# Nanobody substitutions against V-type proton ATPase subunit E

The target is V-type proton ATPase subunit E from a Christensenellaceae bacterium.

Target sequence: MDATPILTKLKEDAAKQASDIINAAKQRTDEIKQQANKRISEMRENDRVKFERESAAMQDRMLRMSELENKKDLLSSKRELVSSAFDRALELLYALPDKEKKEFFLRQILSLASGDEALQPAEKSKQLFDEHFILEINEALKKSGKNGLIRLSHDNFVSGTGFILKKDGVEINCTFEAIVNSKRQELEGEVAKILFSGDV

Starting nanobody, numbered sequentially, and the first reference: QVQLQESGGGLVQAGGSLRLSCAASGSDLDFIQEDWDRQAPGKQRELVATIRPGRPPKYADSVKGRFTISRDNAKNTVYLQMNSLKPEDTAVYYCNAKKPANPLVPVTYWGQGTQVTVSS

Here is the predicted structure of the unmutated complex.
């Protein structure tokens, strides 16, 4: 399931007009003219206007709070769905046959490597980076016009599935976990922009 | 090509303060995440603080309330304000910055590190 359609669908579903909950205020006031009615009537009218303004302000404040709470609830639900989609994607990657994992790793290396990096395997895939596969990687790099000088790192294996390319203070993290998490973080940033940039 | 340079380390007494700087230079400096890590002698490198655009900063439990990460976008510089320093904070402090590679594989650029020593 592609996370982009989920986000688009959630954005389409998130638009709600404020509920038309209008309680018609009933007002009951009988006025009686008396000797000083003009001043009393003016005082009552000023108090009514003040009360109506205060009531309208409170109602507006309550509506704004309700809208914010609904936005938070919807966002939390969208985040849970997106998180589940990414967890599912990661499980599917773990379930790939070794041949398909190697094909994926090779494509990533051909796209990203200069050809002379140290390659540090991740623990759950360390057996895939045998001498034969390293030779295959280097031959493919040569065919693409790059150096064919990738070598295995002597460092301890990192956790996860995949590998890391290291050269001159630059690390390219090609573990399934890092790739999926990087996409998850990108989408979380887009959600944050929607929450805080729309007339926040 | 991105290069990161830390500065501001040194020797300080326990309870004191230091401010570390990490200046980024090169092209395309729109990072998606910048971190401060540290490595004490004989220990593994650990994450200290993280800053991401549009998100609140995050901190390791051992430094919460004492350290503050911030960014000056005009100078392409990230800072780590370290207050109430303890001898346990003695380490080489590294900054790093992350960008997506093409396709969406994360790439991390590391600085060379700056030594912080906190005397008791």
């Amino acid at each position: 399931m592609d996370a982009t359609p989920i986000l688009t669908k959630l954005k389409e579903d998130a638009a709600k007009q404020a509920s038309d909950i209008i309680n018609a205020a009933k007002q009951r006031t009988d006025e009686i003219k008396q000797q000083a009615n003009k001043r009393i009537s003016e005082m009552r009218e000023n108090d009514r206007v003040k009360f109506e303004r205060e009531s309208a302000a409170m109602q507006d404040r309550m509506l704004r709070m309700s809208e914010l709470e609904n936005k938070k609830d919807l966002l939390s639900s969208k985040r849970e769905l997106v998180s589940s989609a990414f967890d599912r994607a990661l499980e599917l990657l773990y379930a790939l046959p070794d041949k398909e994992k190697k094909e994926f790793f090779l494509r990533q290396i051909l796209s990203l490597a200069s050809g002379d990096e140290a390659l540090q395997p991740a623990e759950k895939s360390k057996q895939l980076f045998d001498e034969h596969f390293i030779l295959e990687i280097n031959e493919a790099l040569k065919k693409s016009g790059k150096n064919g000088l990738i070598r295995l790192s002597h460092d301890n294996f990192v956790s996860g599935t995949g590998f890391i390319l290291k050269k001159d203070g630059v690390e390219i993290n090609c573990t399934f976990e890092a790739i999926v998490n990087s996409k998850r973080q990108e989408l979380e940033g887009e959600v944050a922009k929607i929450l805080f940039s729309g007339d926040v | 090509q991105v290069q990161l340079q830390e500065s501001g380390g040194g020797l300080v007494q326990a309870g004191g303060s230091l401010r570390l700087s990490c200046a980024a230079s090169g092209s395309d400096l729109d990072f998606i995440q910048e971190d401060w890590d540290r490595q004490a002698p004989g220990k593994q490198r650990e994450l200290v603080a993280t800053i991401r655009p549009g998100r609140p900063p995050k901190y390791a439990d051992s430094v919460k309330g004492r350290f503050t990460i911030s960014r000056d976008n005009a100078k392409n510089t990230v800072y780590l304000q370290m207050n109430s320093l303890k001898p346990e904070d003695t380490a080489v402090y590294y900054c790093n910055a992350k960008k997506p590679a093409n396709p969406l594989v994360p790439v991390t650029y590391w600085g060379q590190g700056t030594q912080v020593t906190v005397s008791s």

Nothing here comes from experiment; every structure and outcome is a computed prediction.

## CDR3 and its neighbour CDR2

Q: Binder Arg52 in CDR2 rests against target Gln185, and Tyr109 in CDR3 against target Val170. What do Arg52His and Tyr109Leu do?

A: Predicted affinity is lower. Leu109 still meets Val170, but the shorter His52 has no steady partner, so lost reach may contribute.

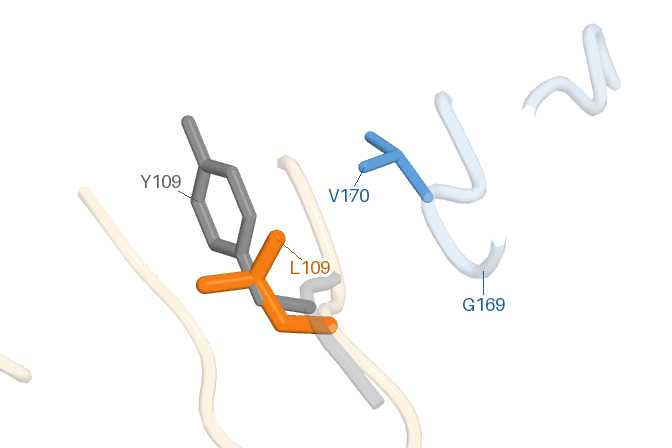
Tyr109Leu near target Gly169 and Val170, with the old side chain gray, the new one orange and the target blue. Only one of the repeated predictions is pictured each time, with dashes for its possible hydrogen bonds; only those that persist from model to model count as bonds in the text.

Q: Binder Ala101 grazes target Leu112, Leu104 lies against Lys183, and Tyr109 against Val170. How does Ala101Glu with Leu104Val and Tyr109Arg fare?

A: The trio is predicted to be tolerated, and the reference stays. Glu101 makes no lasting contact, while Val104 and Arg109 keep their positions' partners, suggesting some latitude there.

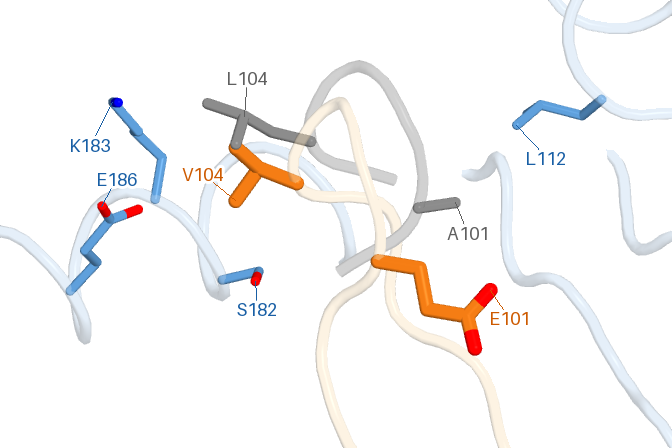
Leu104Val and Ala101Glu near target Leu112 and Lys183.

Q: Beside Leu104, binder Val105 sits against target Leu112 and Ile179. What follows from Leu104Ile and Val105Ile?

A: Predicted affinity hardly moves, so neither is kept. Ile104 shifts to target Ile179 and Ile105 adds Cys174. This hydrophobic patch seems to have room for another carbon.

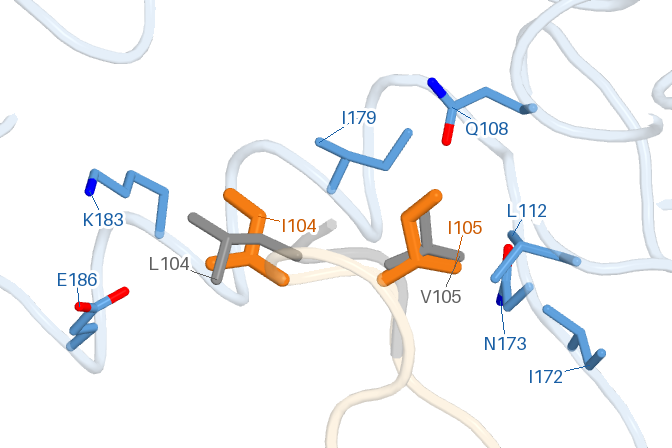
Val105Ile and Leu104Ile near target Leu112, Ile179 and Lys183.

## CDR3 along the target strand

Q: Binder Asn102 brushes target Ser111 and Leu112, and Val107 contacts Ile172. What about Asn102Met with Val107Leu?

A: The mutant is far inferior by the score. It has no reliable docked structure, so contacts cannot explain why.

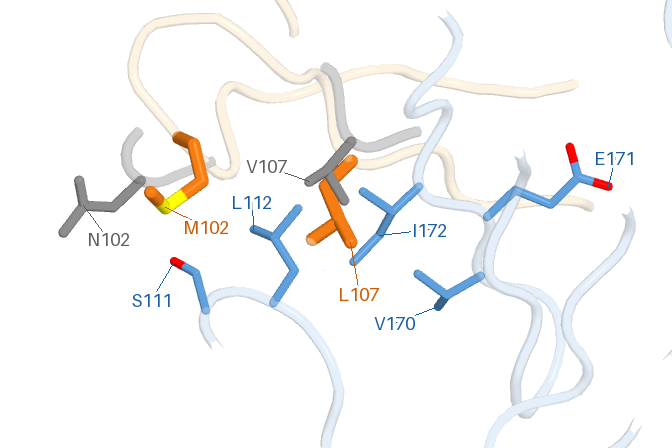
Val107Leu and Asn102Met near target Ser111, Leu112 and Ile172.

Q: Binder Leu104 meets target Lys183, and Thr108 hydrogen bonds to Glu171, backbone to backbone. How do Leu104Glu and Thr108Glu compare with the reference?

A: They are predicted to be severely damaging, leaving the binding mode uncertain. Glu108 might repel Glu171, though either substitution could be responsible.

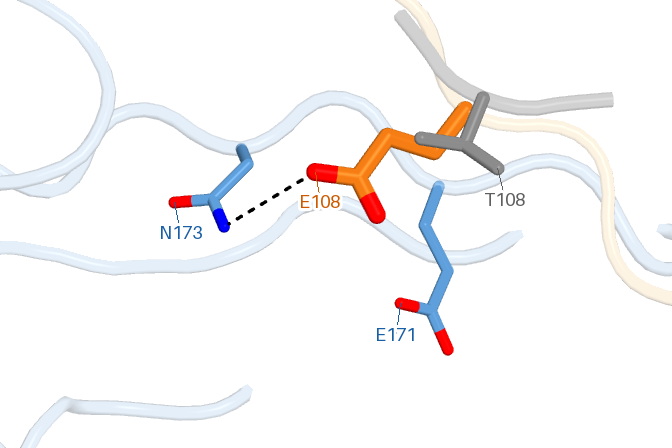
Thr108Glu beside target Glu171 and Asn173.

Q: Binder Lys58 in CDR2 has no steady partner, while Val107 lies on target Ile172. What comes of Lys58Glu and Val107Ile?

A: Predicted affinity is higher, and this mutant becomes the reference. Glu58 stays unengaged, but Ile107 spans both Val170 and Ile172. Isoleucine keeps valine's strand-friendly beta branching and adds hydrophobic surface, a plausible but unisolated cause.

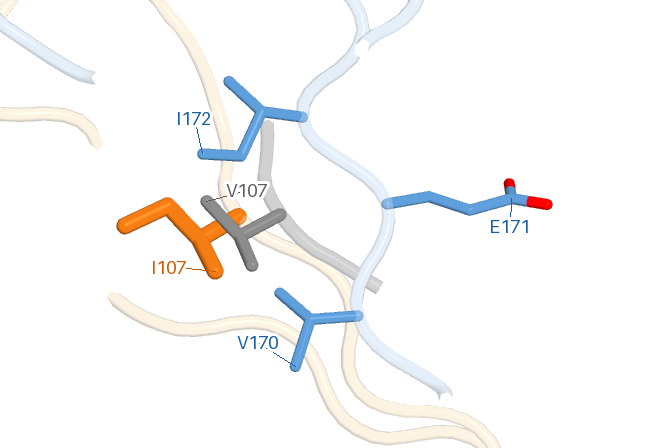
Val107Ile beside target Val170, Glu171 and Ile172.

## The loops and the target helices

Q: In this reference, binder Arg52 hydrogen bonds to target Gln185, and Arg55 skims Gln185, Glu188 and Gly189. What is the effect of Arg52Trp and Arg55Phe?

A: Predicted affinity is much lower. Trp52 leans on Gln185 without the hydrogen bond. Phe55 meets target Leu75, Arg79, Glu188, Gly189 and Ala192, and binder Glu58 forms a salt bridge with Arg79. These additions apparently cannot replace the arginines beside a polar, acidic stretch.

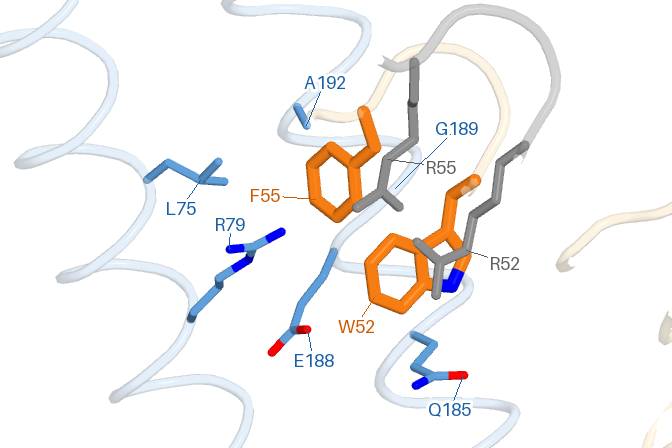
Arg55Phe and Arg52Trp near target Arg79, Gln185 and Glu188.

Q: Binder Arg55 skims that same helix, Ala101 has no steady partner, and Leu104 now only grazes target Ile179 and Lys183. Where do Arg55Lys, Ala101Asn and Leu104Phe lead?

A: By the score, the mutant is inferior. Lys55 disengages, Asn101 brushes target Leu112, and Phe104 settles on Ser111 and Leu112. Binder Val105 loses Leu112 and Cys174, and Pro106 loses Ser182, so the ring may displace its neighbours.

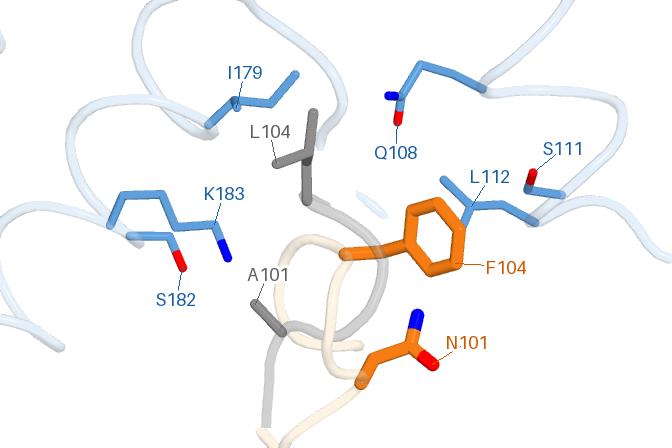
Leu104Phe and Ala101Asn near target Ser111, Leu112 and Ile179.

## Around the backbone pairing

Q: Binder Ala101 is unengaged, and Thr108 pairs with the backbone of target Glu171. What happens with Ala101Ser and Thr108Asn?

A: Predicted affinity falls sharply, and no dependable complex emerges. Asparagine favors strands less than threonine does, which could unsettle the pairing.

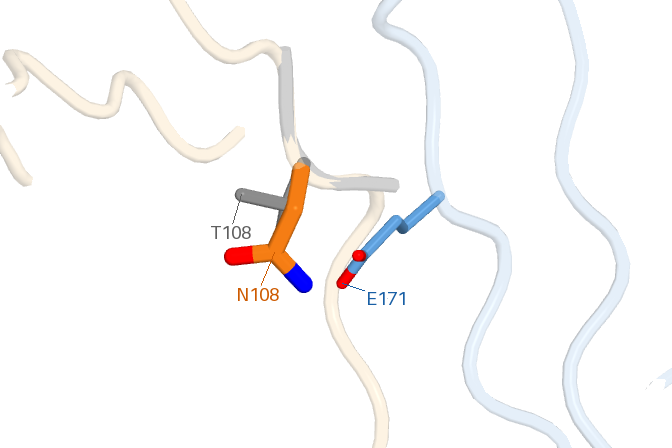
Thr108Asn beside target Glu171, with the mutant laid onto the earlier design's pose.

Q: Binder Pro53 in CDR2 also lacks a steady partner. What if Pro53Ile accompanies Thr108Asn, at the position paired with target Glu171?

A: This is predicted to be highly damaging too, again without a trustworthy pose. The shared Asn108 is the likelier cause, although it is never tested alone.

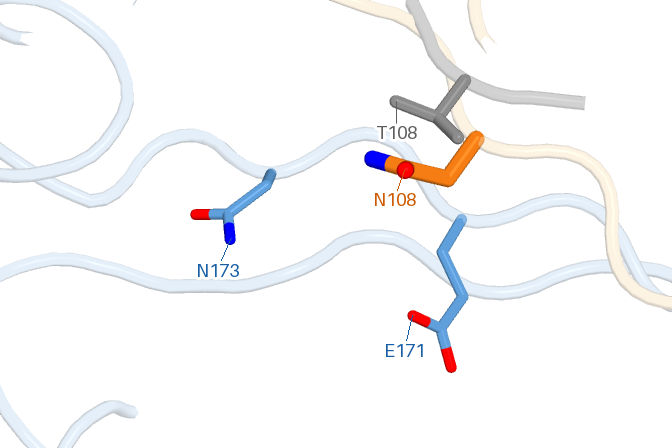
Thr108Asn beside target Glu171 and Asn173.

Q: Binder Leu104 grazes target Ile179 and Lys183, and Ile107 covers Val170 and Ile172. How do Leu104Phe and Ile107Tyr perform?

A: Predicted affinity is lower. Phe104 rests on Ile179, Tyr107 keeps both strand partners, and binder Val105 gains Ile172. However, Pro106 leaves target Ser182, perhaps because the rings shift the loop.

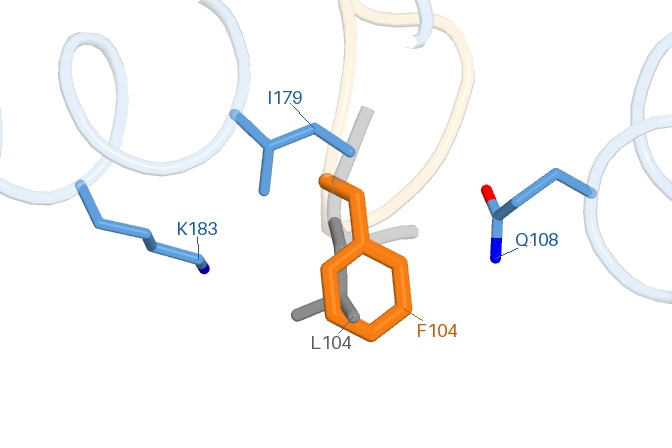
Leu104Phe near target Gln108, Ile179 and Lys183.

Q: Binder Arg55 lightly touches the target around Gln185, Leu104 grazes Ile179 and Lys183, and Thr108 pairs with Glu171. What do Arg55Ile, Leu104Tyr and Thr108Val bring?

A: The result is far inferior by the score. Val108 preserves the backbone bond, but Ile55 disengages, Tyr104 only brushes Ile179 and Ser182, and binder Arg52 loses its hydrogen bond to Gln185. Backbone pairing alone seems insufficient.

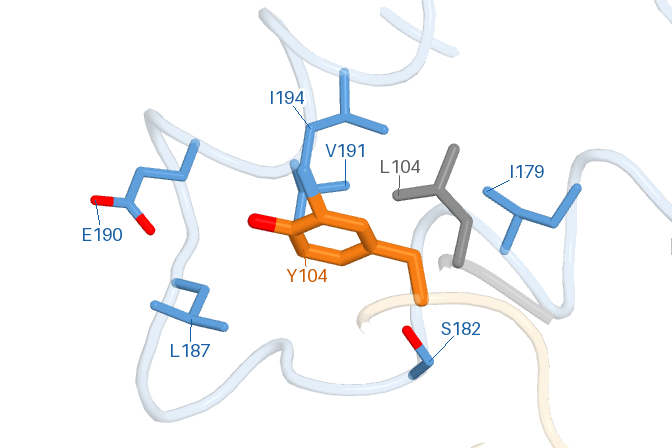
Leu104Tyr near target Ile179 and Ser182, with the old binder laid onto the new pose.

Q: Binder Arg52 bonds to target Gln185, and Ile107 lies across Val170 and Ile172. How does Arg52Glu with Ile107Phe turn out?

A: The pair is predicted to be damaging. Glu52 scarcely reaches Gln185. Phe107 keeps both partners, but binder Pro106 loses target Ser182, as it does with Tyr107, hinting that a ring here moves the loop.

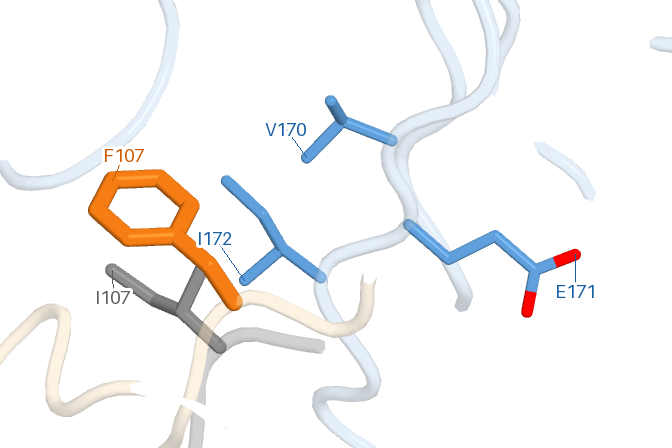
Ile107Phe beside target Val170, Glu171 and Ile172.

## The tip of CDR3

Q: Binder Leu104 grazes target Ile179 and Lys183, Val105 contacts Leu112, Cys174 and Ile179, and Pro106 meets Ser182. What do Leu104Ile, Val105Ile and Pro106Leu do together?

A: They are predicted to be advantageous, and all enter the reference. Ile104 now rests on the target's Phe104, while Ile105 and Leu106 keep their positions' partners. The two isoleucines were neutral earlier, so replacing the rigid proline may let the loop settle, but the background also differs.

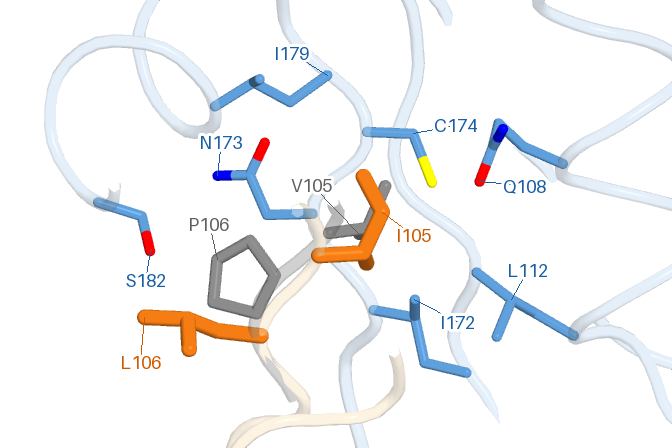
Val105Ile and Pro106Leu near target Leu112, Cys174, Ile179 and Ser182.

Q: Binder Ala101 now brushes target Leu112, Asn102 hydrogen bonds to Gln108, and Tyr109 lies on Val170. What about Ala101Leu, Asn102Leu and Tyr109Asp?

A: Predicted affinity is far lower, with no credible docking. Leucine cannot make Asn102's side-chain hydrogen bonds, and aspartate suits Val170 poorly; either could contribute.

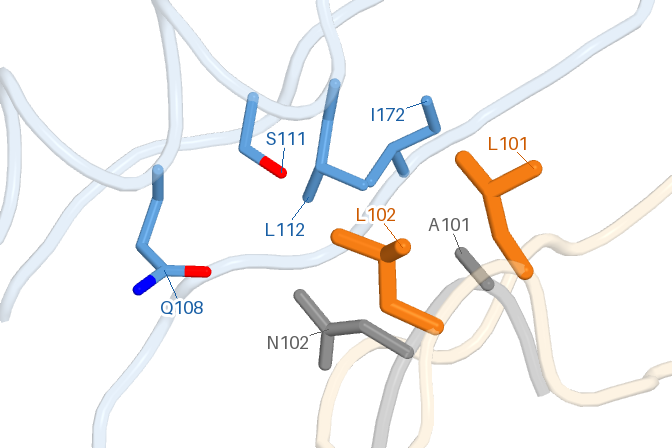
Asn102Leu and Ala101Leu near target Gln108 and Leu112, with the mutant laid onto the earlier design's pose.

## What the target favors

The best design carries Lys58Glu, Leu104Ile, Val105Ile, Pro106Leu and Val107Ile. Its interface is confidently modelled, and its predicted affinity is far higher than at the start.

Final sequence: QVQLQESGGGLVQAGGSLRLSCAASGSDLDFIQEDWDRQAPGKQRELVATIRPGRPPEYADSVKGRFTISRDNAKNTVYLQMNSLKPEDTAVYYCNAKKPANPIILITYWGQGTQVTVSS

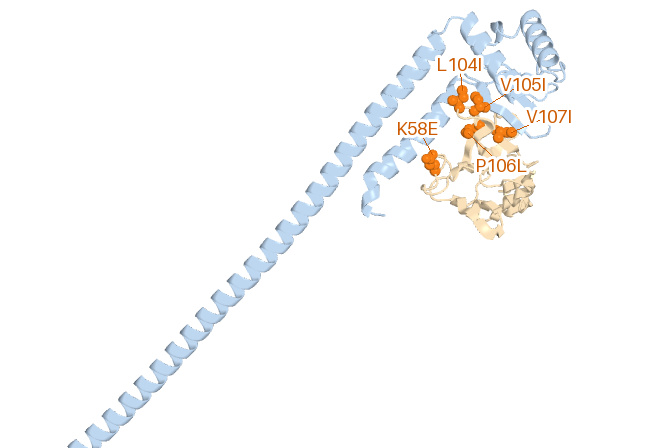
The whole final complex, with the target pale blue, the binder pale orange and side chains that differ from the start as orange spheres.

The predictions favor a CDR3 that pairs with the target strand, through the backbones of binder Thr108 and framework Trp110 to target Glu171 and Gly169. Aliphatic side chains supply the packing: binder Ile104 on target Phe104, Ile105 on Leu112, Cys174 and Ile179, Leu106 on Ser182, and Ile107 on Val170 and Ile172. Binder Tyr109 also covers Val170. Polar partners complete the interface, with binder Asn102 bonding to target Gln108, and Arg52 and Arg55 engaging Gln185.

They disfavor aromatic rings at binder positions 104 and 107, and replacing Arg52, Arg55, Asn102 or Thr108. Each of these warnings comes from combined substitutions, so individual blame remains an inference.